Binding a charged and greasy surface on a Halobacteroidaceae regulator

How can one small protein satisfy both exposed charges and greasy side chains? The site on this metal-binding transcriptional regulator from Halobacteroidaceae has arginine-bearing strands, polar loops and hydrophobic patches on its helices. Covering a charge costs it water, which a binder must replace with a suitable partner.

The target, possibly a single domain of the regulator: MFLKKIEVETIRRCGADKTKIRFRTRPSTDISELLPYLNATYPDSIYYAKKPSLELKKDDAVILLESEAIVLNELSNTTQGIKLIDWVKEEINRVYKNKDQIEPDYTSKENLSVPELYKNLPQLNCSECGEVTCLAFATKFVKGEYELEACSPLFTDDYQGIRERLEDYI

The starting design, a helical minibinder of 84 residues: MSKEEEFKKKVEDLKKNNPGLSDSELEWEIEDLFVDELKENGFSIKEIKKIMRGMGYSLSPEELEQLYTDVIEPLIEEHKRKNQ

Predicted structure:
């Protein structure tokens, strides 16, 4: 068994929504080698090769997997957190056991930082993309959840130079 | 003292009062400072959740301090202007 345990280090309420909790945990071994295999298995996941890290969504929770940390966010209660820890452990061990049958996916959006993208957006906070702020758009764009065209002001004549520079990055 | 200098002092006090924190643990403390300041300035829970989720994950303390200056402080100033 590749991953023997995941140890809970900290449980805290989420800062913005105190009805939700978050777990900071530590896997017993470095899991970074398996993140591309998980990325290949879950089409909605977001992989960042430079960290490396992988973001998953499961049962309305947000799970961030790093080489030596697993953070579970937006948990409704501790029971959900414990169940998701067990699920993550089982999934890591399953992909490890089946490595020869899984083609790893190394697709990543690492080349543009969130602050760099945000500084180059129109910063109108107009919500035409569906996010409250341009920072929220920038973060999700870097994660691959949006196409650049979702920021419609960016595709007007006033922002053509900025758009062309951003298109060169992506 | 500018708001940027005040925020940097808060981060320094966090490090001083919690010398054993890793960078990822310090990340959570800094994010909570963002949340506290947004709440103090009248942002709703829904607005704060969107702002904080939009900041992403696995940001260094230095990246978070830059985001305060580049993003959080300007959002607060804009919010104040709209509510005058």
């Amino acid at each position: 068994m590749f991953l023997k345990k995941i140890e809970v280090e900290t449980i805290r309420r989420c800062g913005a929504d105190k009805t939700k909790i978050r777990f900071r945990t530590r896997p017993s071994t470095d899991i970074s080698e398996l993140l591309p295999y998980l990325n290949a298995t879950y089409p909605d996941s977001i992989y960042y090769a430079k960290k490396p890290s992988l973001e998953l969504k499961k049962d309305d929770a947000v799970i961030l997997l790093e080489s030596e940390a697993i953070v579970l966010n937006e948990l409704s209660n501790t029971t959900q957190g414990i169940k998701l820890i067990d699920w993550v452990k089982e999934e890591i061990n399953r992909v490890y056991k089946n490595k020869d049958q899984i083609e790893p996916d190394y697709t990543s959006k690492e080349n543009l930082s969130v602050p760099e993208l945000y500084k180059n957006l129109p910063q109108l906070n107009c919500s035409e993309c569906g996010e409250v702020t341009c920072l929220a758009f920038a973060t999700k764009f870097v994660k691959g959840e949006y196409e650049l065209e979702a920021c419609s002001p960016l595709f007007t004549d006033d922002y053509q130079g900025i758009r062309e520079r951003l298109e060169d990055y992506i | 003292m500018s708001k940027e200098e005040e925020f940097k002092k808060k981060v320094e006090d966090l490090k001083k009062n919690n010398p054993g924190l890793s960078d990822s643990e310090l990340e959570w403390e800094i994010e909570d400072l963002f949340v506290d300041e947004l709440k103090e300035n009248g942002f709703s829970i829904k607005e704060i959740k969107k702002i904080m989720r939009g900041m992403g994950y696995s940001l260094s303390p230095e990246e978070l301090e830059q985001l305060y200056t580049d993003v959080i402080e300007p959002l607060i100033e804009e919010h104040k202007r709209k509510n005058q």

All structures and binding outcomes here are computed, and none is measured. Each trial makes substitutions in the parent, the best binder so far.

Trial 1. What consequence does E25D have for binding? Prediction: binding becomes stronger. In the binder's second helix, E25 rests against target R24 but lies near the like charge of target E9. The shorter aspartate forms a salt bridge with R24 and no longer crowds E9, which probably explains the gain. This becomes the parent.

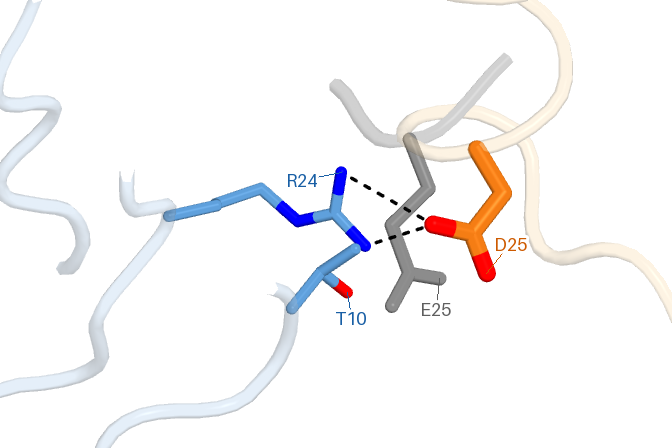
E25D beside target T10 and R24, with the old side chain gray, the new one orange and target residues blue. In every panel, a dashed line is a polar contact in that particular model; the text goes by what most predictions agree on, which may be fewer bonds.

Trial 2. What does D25S+I51Y do to affinity? Prediction: it lowers it sharply, and no reliable pose emerges. Serine lacks the charge that pairs with target R24, while tyrosine adds bulk in the third helix, where I51 has no consistent target contact. Either could be responsible. The parent stays.

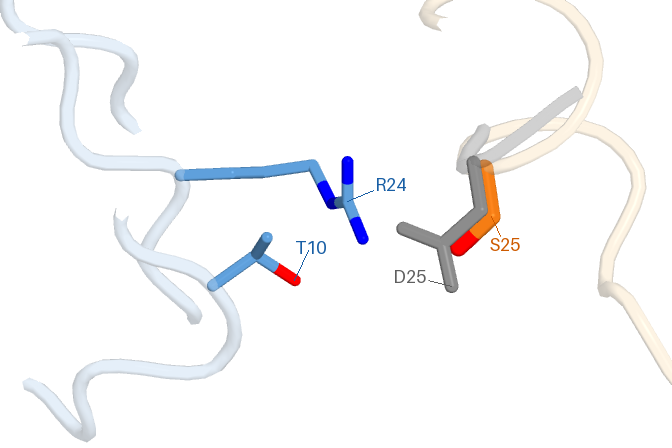
D25S near target T10 and R24, with the variant laid onto the parent's pose.

Trial 3. What is the effect of W28Y on binding? Prediction: strongly negative, with no convincing placement on the target. The parent's W28, in the second helix, lies against target T10, R12, R22 and R24. Its broad indole suits arginine's flat, charged end, and tyrosine's smaller ring presumably cannot cover the same surface. Tryptophan is retained.

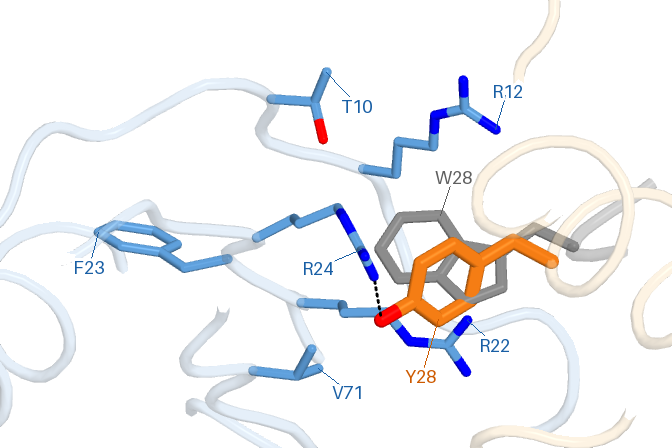
W28Y among target T10, R12, R22, F23, R24 and V71.

Trial 4. How does binding respond to V35I+Y57L+L67D? Prediction: it becomes much weaker, and the pose is uncertain. In the parent, V35 touches target G15, the loop residue Y57 sits against target L64, E66, A69 and V71, and L67 has no lasting contact. The variant enlarges the first, strips the ring from the second and charges the third, so the causes cannot be separated. All are discarded.

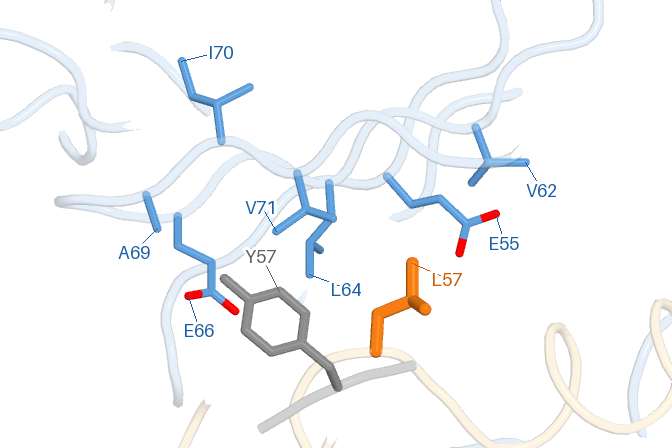
Y57L with target E55, V62, L64, E66, A69, I70 and V71.

Trial 5. What does D70E do to affinity? Prediction: it leaves it about the same. D70, in the fourth helix, only grazes target Y118 and Q123. The pose shifts, and the longer glutamate meets target L135 and A136 while its backbone hydrogen-bonds to target T139. Different contacts need not be better ones, and the parent stays.

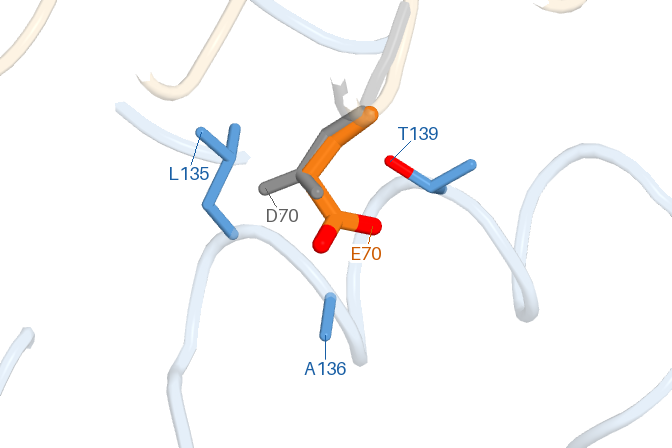
D70E near target L135, A136 and T139, with the old binder laid onto the new pose.

Trial 6. What is the effect of K50E? Prediction: positive for binding. K50, in the third helix, has no regular partner on the target, and glutamate merely brushes target A136. Reversing the charge may help at longer range, but the contacts do not explain the gain. E50 joins the parent.

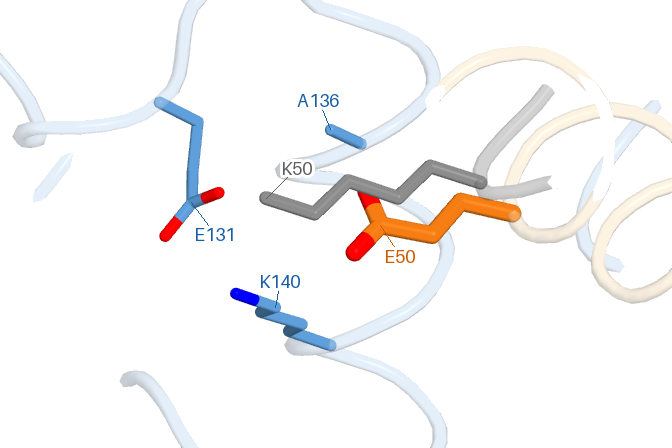
K50E with target E131, A136 and K140.

Trial 7. What consequence does I48T have for binding? Prediction: binding becomes much weaker. Both residues touch target A16 from the third helix, but neighbouring binder I45 loses its own contact with A16. The smaller, more polar threonine may loosen this patch in this parent, though that is little to account for so large a drop. Isoleucine stays.

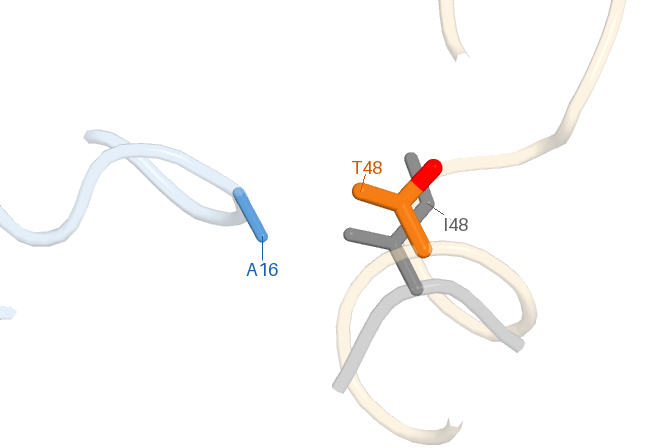
I48T beside target A16.

Trial 8. What does M55L+Y57H do to affinity? Prediction: it raises it. Leucine, like methionine, only skims target P115. Histidine keeps tyrosine's contact with target L64 and its backbone hydrogen bond to target K51. It also nestles against target Y48, K51 and S53, and hydrogen-bonds to S53. A compact polar ring seems to suit this mixed surface, although neither substitution is tested alone. Both are carried forward.

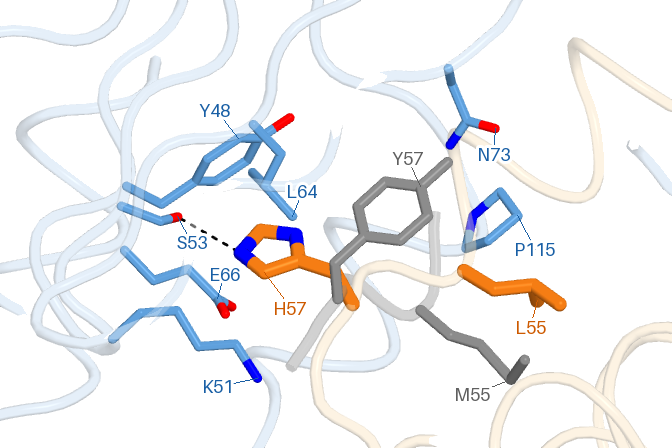
Y57H and M55L with target Y48, K51, S53, L64, E66, N73 and P115.

Trial 9. What is the effect of E29D+V35S+L75I? Prediction: positive for binding. D29 preserves the salt bridge to target R12. S35 still touches target G15 but gives up A16. In the fourth helix, I75 settles against target Y118 and L135, where leucine has no stable contact. Elsewhere, binder D36 pairs with target K18, while binder K39 lets go of target G15 and A16. The new hydrophobic contact and charge pair may both contribute, and the whole set enters the parent.

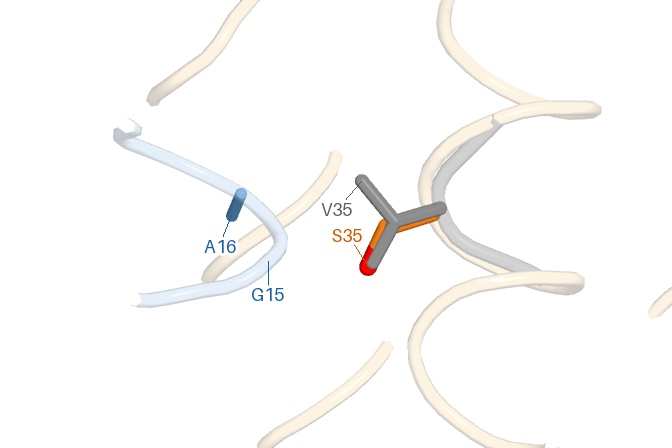
V35S near target G15 and A16, with the old binder laid onto the new pose.

Trial 10. What consequence does D70E have in this parent? Prediction: binding is essentially unchanged. Here D70 forms a salt bridge with target K119. Glutamate loses it, and binder E78 stops resting on target N125. The salt bridge therefore seems dispensable, but with nothing gained the parent stays.

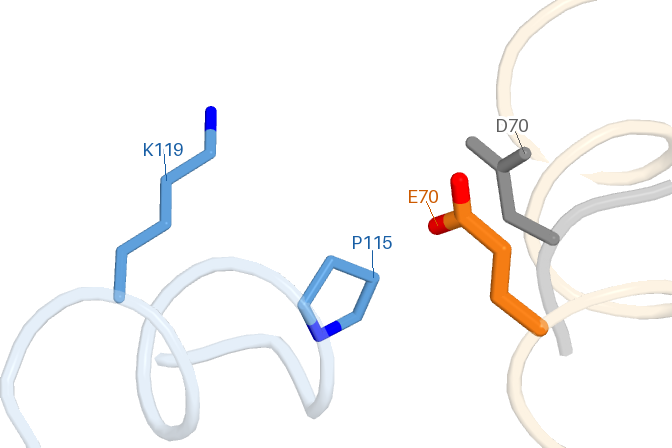
D70E with target P115 and K119.

Trial 11. What does E78D+H79K do to affinity? Prediction: it leaves it much as it is. In the fourth helix, E78 lies against target L124 and N125, and aspartate trades that packing for a hydrogen bond to N125. Neither histidine nor lysine at 79 holds a target contact. The pair is not adopted.

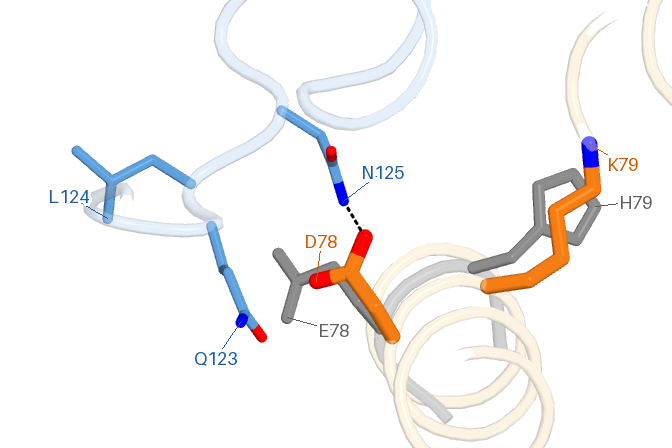
E78D and H79K near target Q123, L124 and N125.

Trial 12. What is the effect of D25Y+L55Y? Prediction: strongly negative for binding. Y25 touches target E9 and R24 and hydrogen-bonds to target E9 and the backbone of T25, but cannot keep aspartate's salt bridge. Y55 reaches target V114, P115 and L135, where leucine only skims P115. Meanwhile binder W28 comes away from target T10 and R12. The added bulk may disturb contacts worth more than those it creates, though either tyrosine could be the cause. The parent stays.

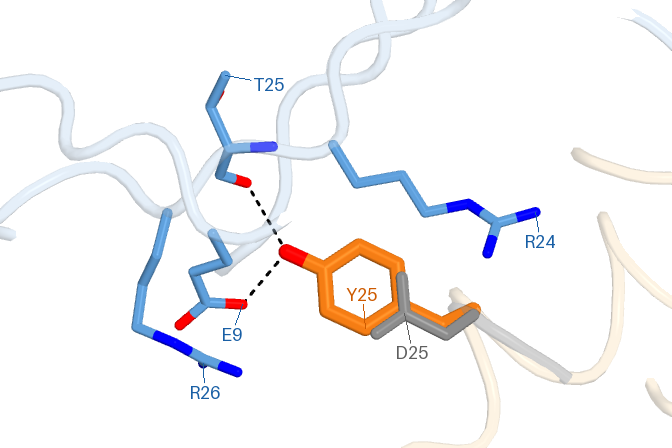
D25Y with target E9, R24, T25 and R26, with the old binder laid onto the new pose.

Trial 13. What consequence does W28D+D29E+G54E have for binding? Prediction: binding becomes much weaker. D28 forms salt bridges with target R22 and R24, but binder D25 and D32 lose theirs to those same arginines. E29 keeps target R12. E54 touches target V114, which glycine only grazes, and binder H57 leaves target Y48. Trial 3 makes the missing indole a likely cause, since the new acid appears only to take its neighbours' partners. None is kept.

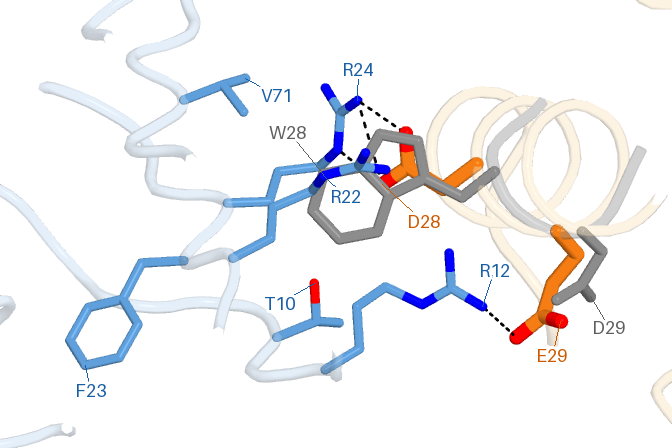
W28D and D29E among target T10, R12, R22, F23, R24 and V71.

Trial 14. What does E78D alone do to affinity? Prediction: it leaves it about the same. Aspartate gives up target L124 but touches and hydrogen-bonds to target N125, apparently an even exchange. The parent keeps glutamate.

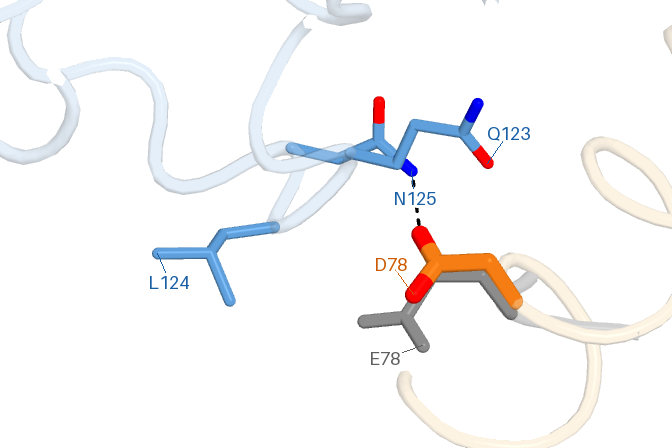
E78D beside target Q123, L124 and N125.

Trial 15. What is the effect of I48T+D70E+E78D? Prediction: roughly neutral for binding. T48 still touches target A16, E70 keeps the salt bridge to target K119, and D78 hydrogen-bonds to target N125. Binder K39 regains its hydrogen bonds to the backbone of target G15 and A16, which may offset the smaller side chain at 48. The cost of I48T in trial 7 thus seems to depend on context. The parent stays.

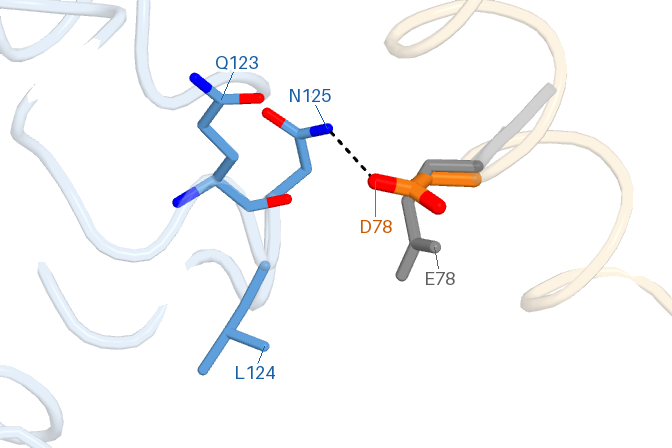
E78D with target Q123, L124 and N125.

The best design overall comes from trial 9 and carries E25D+E29D+V35S+K50E+M55L+Y57H+L75I. Its interface is modelled with confidence, and its predicted binding is far better than the starting design's.

Its sequence: MSKEEEFKKKVEDLKKNNPGLSDSDLEWDIEDLFSDELKENGFSIKEIKEIMRGLGHSLSPEELEQLYTDVIEPIIEEHKRKNQ

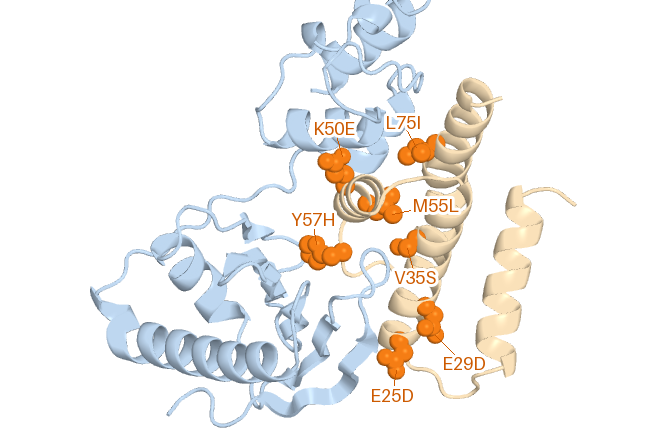
The final complex, target pale blue and binder pale orange, with side chains that differ from the start as orange spheres.

What, then, does this target want? The predictions favor tryptophan at binder position 28, lying across the target's arginines, with aspartates at 25, 29 and 32 pairing with target R24, R12 and R22. In the best model, binder D36 and K49 also pair with target K18 and E74, and a small polar ring at binder 57 meets target Y48 and S53. Branched hydrophobic side chains at binder 51, 71 and 75 cover target L135, the latter two also reaching Y118.

Isoleucine is the safer choice at binder 48, and glutamate is favored over lysine at 50 despite lying near target E131. Positions 70 and 78 accept either acid. The predictions argue against replacing W28 and, less certainly because other substitutions come along, against losing the charge at 25 or placing tyrosine at 51 or 55.